Designing a minibinder against a Bacillota DNA-packaging protein

The target is a DNA-packaging protein from Bacillota.

Target sequence: MIGLNELKLALRIDTSDDDPLLNIFMGTASDYVKGAIGDRIPDFYDNNFKFDTAVILLTDHYYKTRSATDETDLKKVPFGVTTLILQMKGDYLYALQQSSADSAT

Starting binder: DNFKEMFKQMVYTVIDLVDNQPISEATREKAKKALKELLEDEEGFSAEELRKILQTVHDDLQQ

Nothing here is measured, as every structure and every change in binding is a model's prediction.

Mutant 1. T13Q changes a residue in the binder's first helix that rests against target K50. As a result of the swap, predicted affinity decreases, and the starting binder remains the working design. The model cannot place the mutant reliably. A long, flexible polar side chain may fit this spot less well than compact threonine.

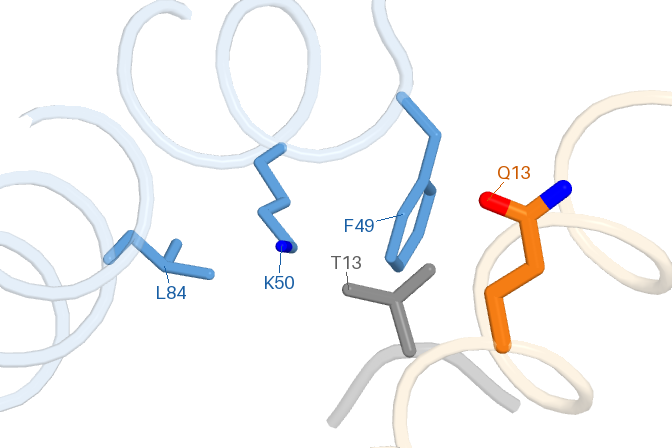
T13Q near target F49, K50 and L84, with the old side chain in gray, the new one in orange and target residues in blue. Throughout, dashed lines are the polar contacts of just the one model drawn; the discussion ignores those that don't recur across predictions.

Mutant 2. Q9N shortens a first-helix side chain that lies against target F49. Carrying it, the binder is predicted to bind better, and this becomes the working design. N9 still meets F49, while binder F3 loses touch with target E6. The contacts show no obvious gain, though a shorter amide may settle more easily beside the ring.

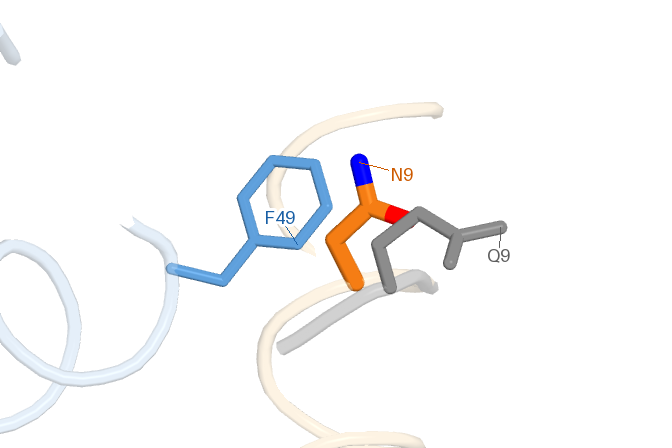
Q9N beside target F49.

Mutant 3. E42Y/V57N alters binder E42, a loop residue with no lasting target contact, and binder V57, which meets target F79 from the third helix. When the pair is introduced, modelled binding is greatly weakened, and both swaps are dropped. No dependable complex emerges. Putting a polar amide in place of a hydrophobic contact is a plausible cause, but the tyrosine may contribute.

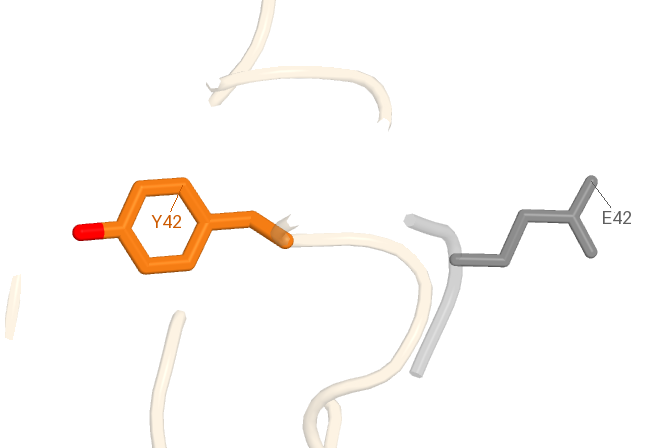
E42Y, overlaid on the earlier design's pose, with no target residue near enough to draw.

Mutant 4. F7W/L54M changes binder F7, which touches target A10, and binder L54, which lies on target F79 and G80. With the working design as the baseline, the pair sharply lowers predicted affinity and is discarded. The binder's placement becomes uncertain. Tryptophan adds bulk and methionine trades a branched shape for a flexible one, so either could disturb a close fit.

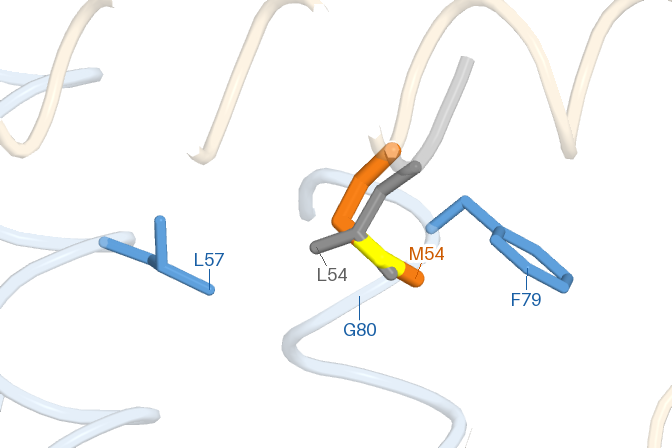
L54M with target L57, F79 and G80.

Mutant 5. N9E puts an acid in place of the binder amide next to target F49. The variant shows much poorer computed binding, so N9 stays. The model finds no convincing arrangement for the complex. Glutamate restores the length of the original glutamine and adds a negative charge, probably a poor partner for an aromatic ring.

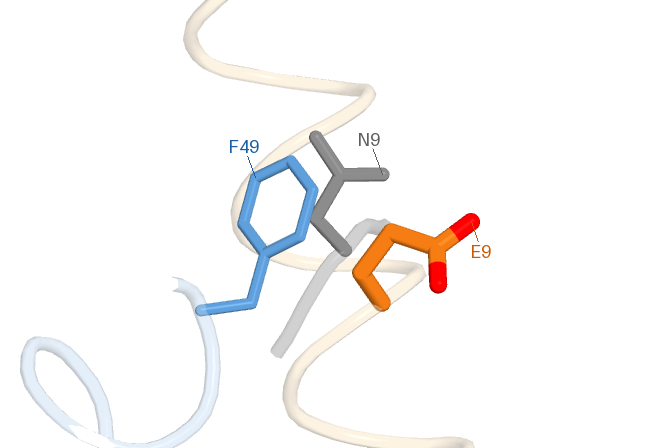
N9E next to target F49.

Mutant 6. D1S replaces the binder's first residue, which makes no consistent contact with the target. As a result, predicted affinity increases, and S1 joins the working design. The serine also stays clear of the target. Elsewhere, binder M10 reaches target T53, and binder R51 loses its salt bridge to target D60. These shifts do not clearly explain the gain.

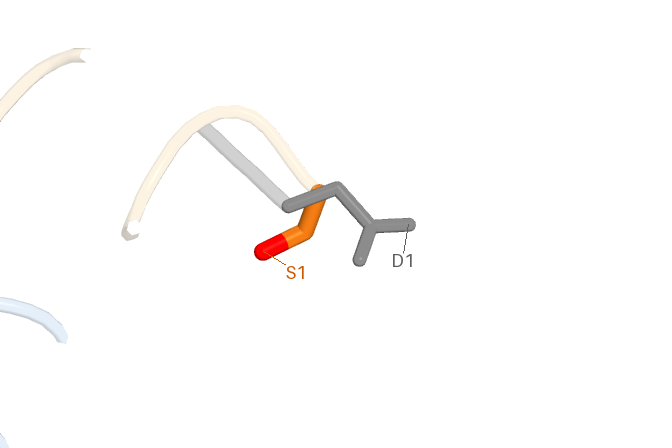
D1S, with no target residue within drawing range.

Mutant 7. F3Y/F45I changes two binder rings: F3 touches target E6 and L9, while F45, in the loop, leans on target A10 and hydrogen-bonds through the backbone to target R12. Carrying both swaps, the binder is severely impaired in predicted binding, and neither is kept. Y3 retains both neighbours, but I45 only grazes A10 and R12, and binder M10 leaves target T53. The loosened loop is the likelier cause, although neither swap is tested alone.

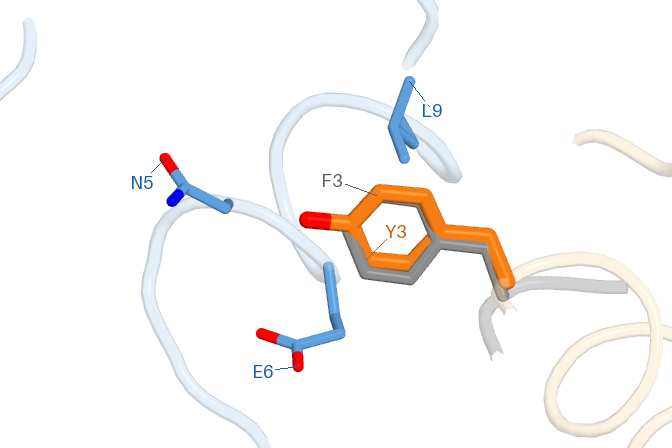
F3Y with target N5, E6 and L9.

Mutant 8. N9L/L17I alters binder N9, beside target F49, and binder L17, which sits against target T83 and L84. When the pair is introduced, computed binding is much weaker, and the working design stands. The mutant has no trustworthy docked position. Leucine removes the amide at position 9, and isoleucine moves the branch at 17 nearer the backbone; either could spoil the fit.

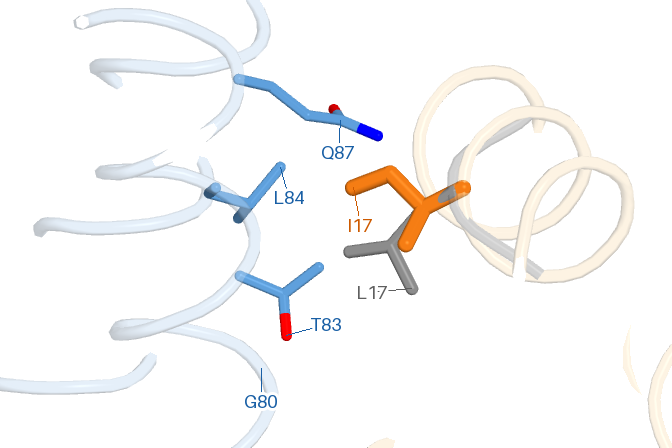
L17I, overlaid on the earlier design's pose, with target G80, T83, L84 and Q87.

Mutant 9. L61F enlarges a residue near the end of the binder's third helix that contacts target F79. Relative to the working design, it lowers predicted affinity steeply and is rejected. F61 still meets F79, but binder L54 no longer does. The rigid ring may keep the rest of the helix from seating properly.

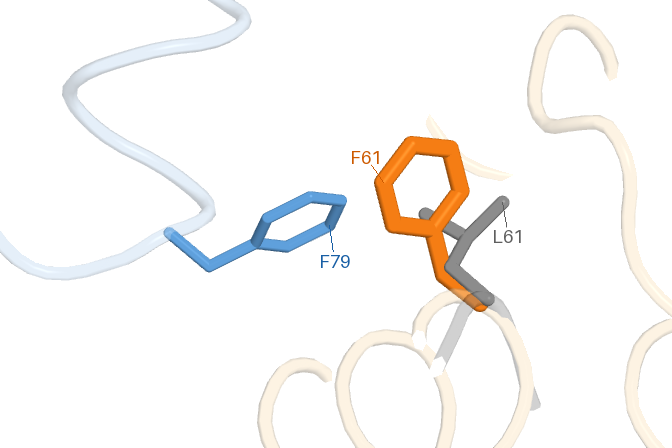
L61F against target F79.

Mutant 10. F7K/S46E changes binder F7, which rests on target L9 and A10, and binder S46, a loop residue against target R12. The variant shows poorer predicted binding and is set aside. E46 stays against R12 and forms a salt bridge with it, whereas K7 holds no stable target contact. The new ion pair probably cannot make up for the lost hydrophobic packing.

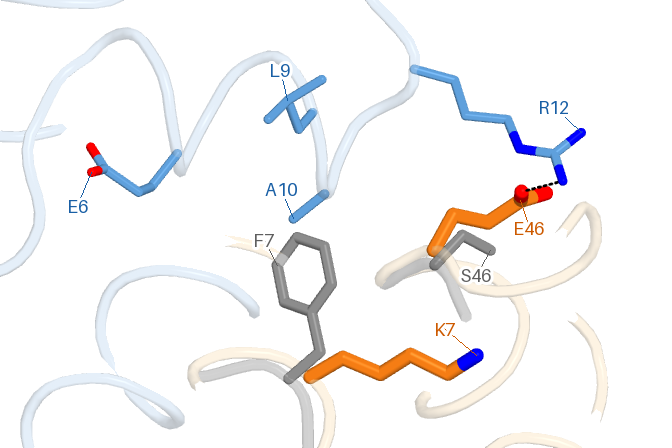
F7K and S46E with target E6, L9, A10 and R12.

Mutant 11. S46K/L54F replaces the binder serine next to target R12 and the binder leucine on target F79 and G80. As a result, modelled affinity decreases, and neither swap is retained. K46 still touches R12, and F54 adds target L57 to its neighbours. Binder F7 gains target E6, while binder M10 trades target T53 for F49 and D52. More contact need not mean a better fit: the lysine may be repelled by R12, or the ring may shift the helices.

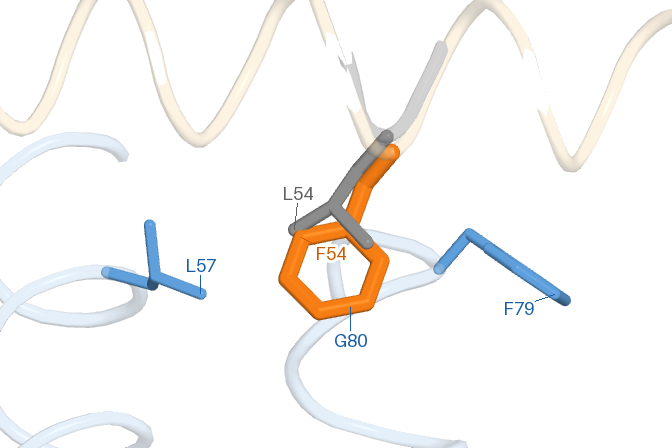
L54F with target L57, F79 and G80.

Mutant 12. L61M changes the binder leucine that meets target F79 near the end of the third helix. Carrying it, the binder is impaired in predicted binding, though less than with L61F, and L61 stays. M61 keeps the F79 contact, and binder R51 regains its salt bridge to target D60. The contacts do not account for the loss; leucine's compact, branched shape may simply suit F79 best of the three.

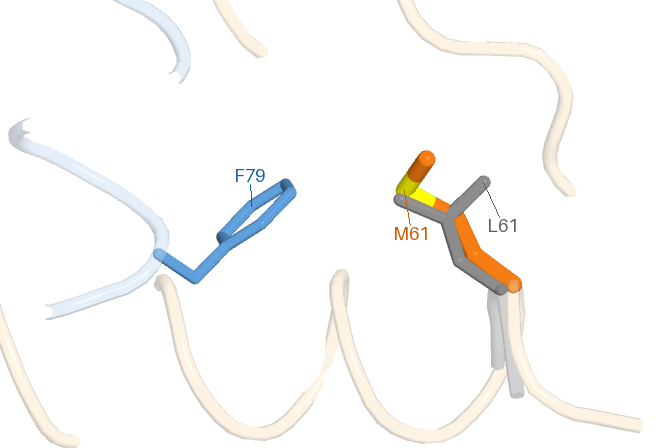
L61M against target F79.

Mutant 13. H58M replaces another third-helix binder residue in contact with target F79. When it is introduced, predicted binding is greatly weakened, so H58 is retained. The model cannot settle on a binding mode. Histidine's flat, partly polar ring may offer F79 something that a flexible hydrophobic chain cannot.

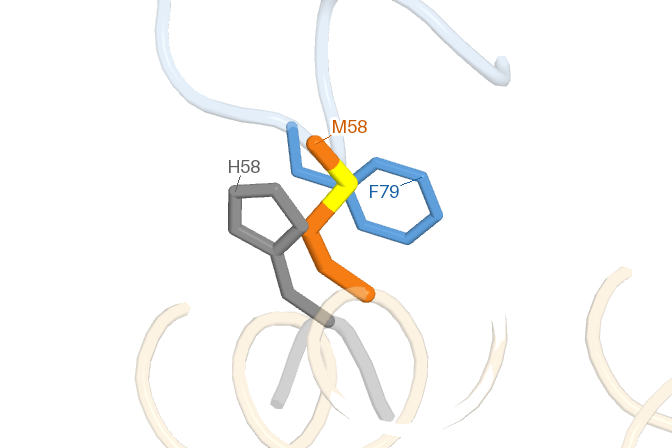
H58M near target F79.

Mutant 14. N20D changes a first-helix binder residue that only brushes target Q87. Against the working design, it lowers computed affinity sharply and is dropped. No reliable complex is obtained, which so light a contact hardly explains. The two side chains are similar in shape, so the added charge or the lost hydrogen-bond donor may be responsible.

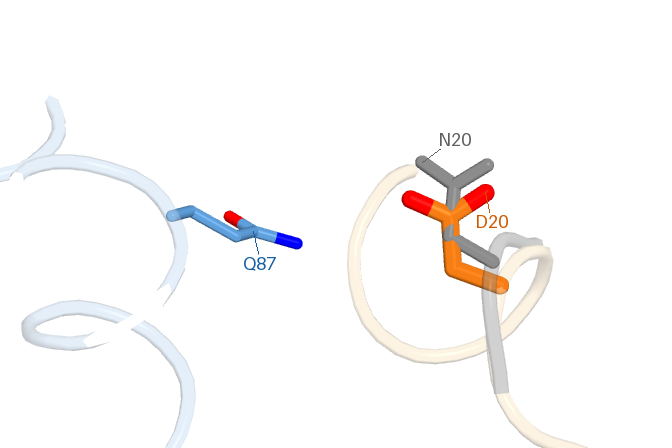
N20D near target Q87.

Mutant 15. F7L trims the binder ring that lies on target L9 and A10. The variant shows far poorer predicted binding and is not kept. Binder L7 makes no lasting target contact, and binder M10 loses target T53, although salt bridges form from binder E49 to target R12 and from binder R51 to target D60. Together with the tryptophan and lysine mutants, this suggests that the site needs phenylalanine's particular size and shape.

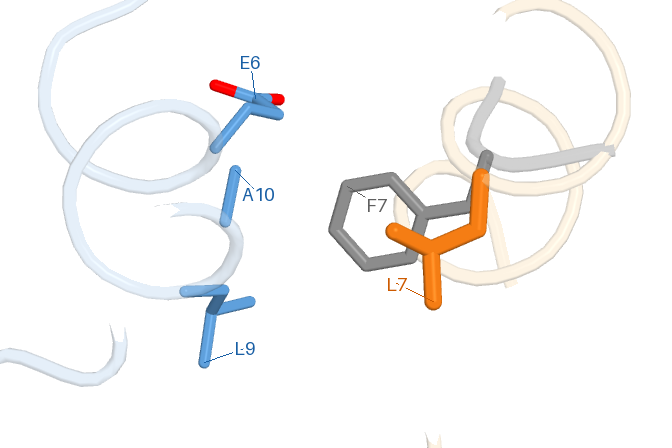
F7L with target E6, L9 and A10.

Mutant 16. S46R replaces the small binder loop residue beside target R12. As a result, predicted affinity falls steeply, and S46 stays. R46 lies against R12, bringing two positive charges together. Binder M10 trades target T53 for D52 and binder L54 loses target F79, while binder F7 gains target E6 and the bridge from binder R51 to target D60 returns. Repulsion is a likely cause and would also fit the lysine mutant.

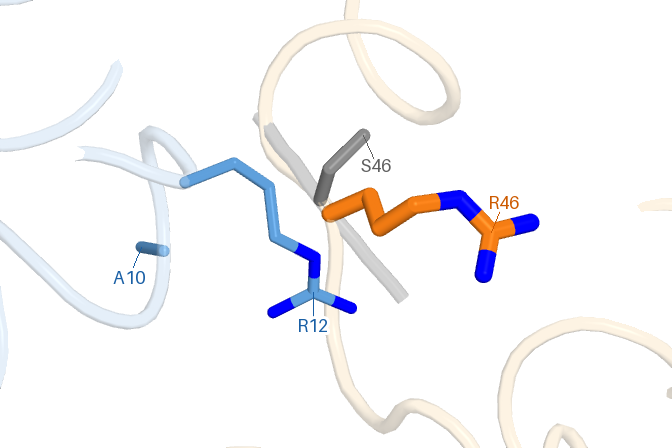
S46R with target A10 and R12.

Mutant 17. T13V/E43S changes binder T13, against target K50, and binder E43, which shares a backbone hydrogen bond with target R12. Carrying the pair, the binder is improved in predicted binding, and both swaps enter the working design. V13 touches target F49 and T53 as well as K50, and S43 keeps the backbone bond. Valine preserves threonine's shape with a methyl in place of the hydroxyl, which may suit a site where glutamine fares poorly, but the credit cannot be divided between the swaps.

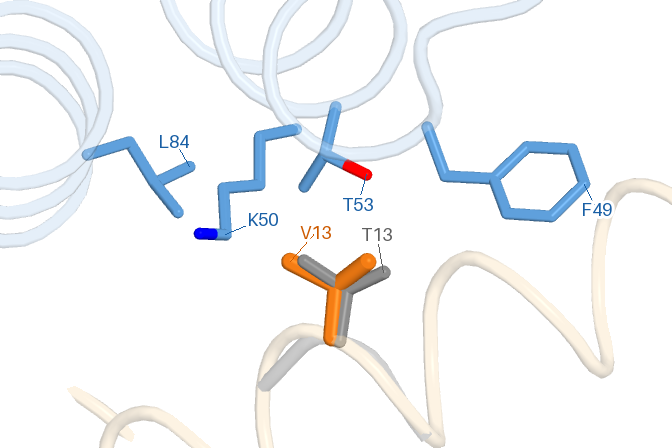
T13V with target F49, K50, T53 and L84.

Mutant 18. F3A/E42P changes binder F3, which touches target L9, and binder E42, which has no regular target partner. When the pair is introduced, modelled binding is improved, and both are carried forward. A3 only skims L9 and P42 stays off the target, but binder M10 gains target D52 and binder L50 gains target L57. Removing the ring may let the binder settle closer, or proline may stiffen the loop.

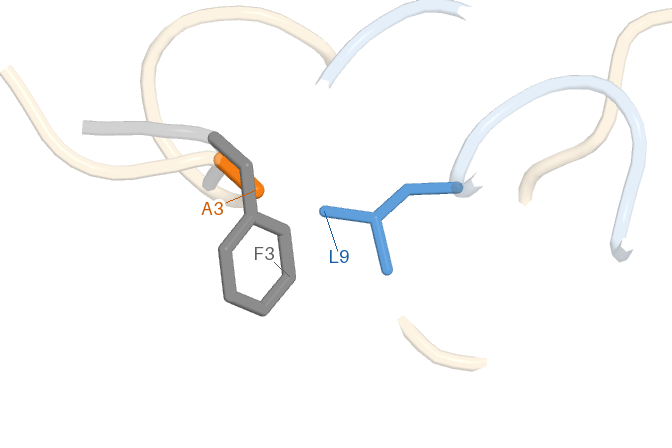
F3A near target L9.

Mutant 19. S43W/L50Q replaces binder S43, whose backbone bonds to target R12, and binder L50, which lies against target L57. With the working design as the baseline, the pair greatly lowers predicted affinity and is rejected. The binder can no longer be placed with confidence. Tryptophan may crowd the loop, and glutamine may undo a hydrophobic contact between two leucines.

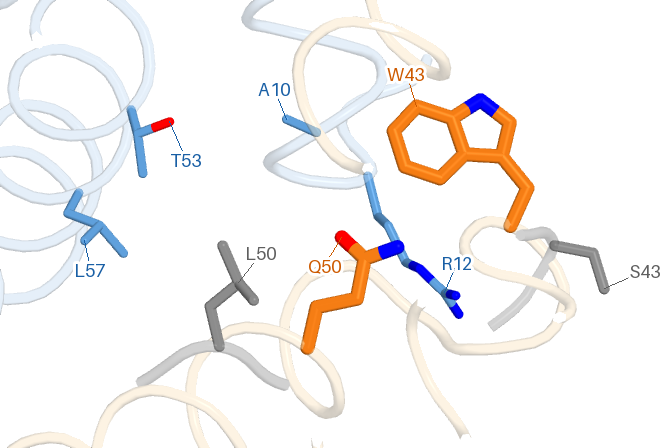
S43W and L50Q, overlaid on the earlier design's pose, with target A10, R12, T53 and L57.

The best design overall is mutant 18, which carries D1S/F3A/Q9N/T13V/E42P/E43S. It is predicted to bind far better than the starting binder, with a confidently modelled interface.

Final binder: SNAKEMFKNMVYVVIDLVDNQPISEATREKAKKALKELLEDPSGFSAEELRKILQTVHDDLQQ

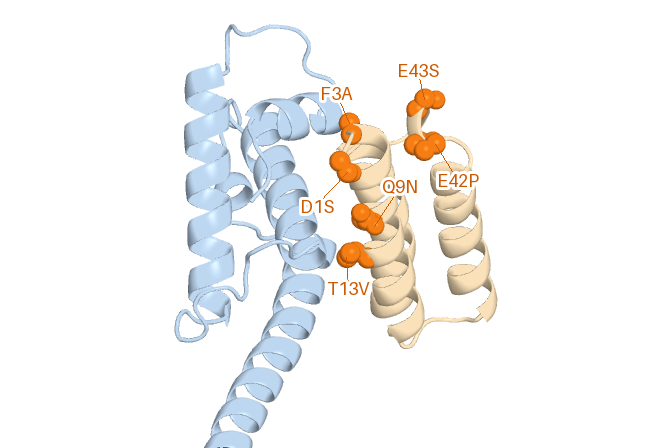
The whole final complex, with the target in pale blue, the binder in pale orange and the side chains that differ from the start as orange spheres.

Against this target, the predictions favor close-fitting, mostly hydrophobic side chains on two binder helices. In the first helix, that means F7 on target L9 and A10, a short neutral amide at position 9 beside target F49, M10 on target D52 and I56, compact V13 against target F49, K50 and T53, and L17 on target T83 and L84. In the third, binder L50 meets target L57, while binder L54, V57, H58 and L61 gather around target F79.

Between these helices, the favored loop holds target R12 through backbone hydrogen bonds from binder residues 43 to 45, with phenylalanine at 45 and a small neutral residue at 46. Just beyond it, binder A47 bonds to the backbone of target A10, and binder E48 pairs with target K64.

The predictions argue against positive charge at binder position 46, acids at 9 and 20, glutamine at 13, and reshaping F7, H58 or L61. Polar replacements at 50 and 57 also look risky, though they are seen only in double mutants. An extra salt bridge is no guarantee of progress, since several mutants gain one and are still predicted to bind less well.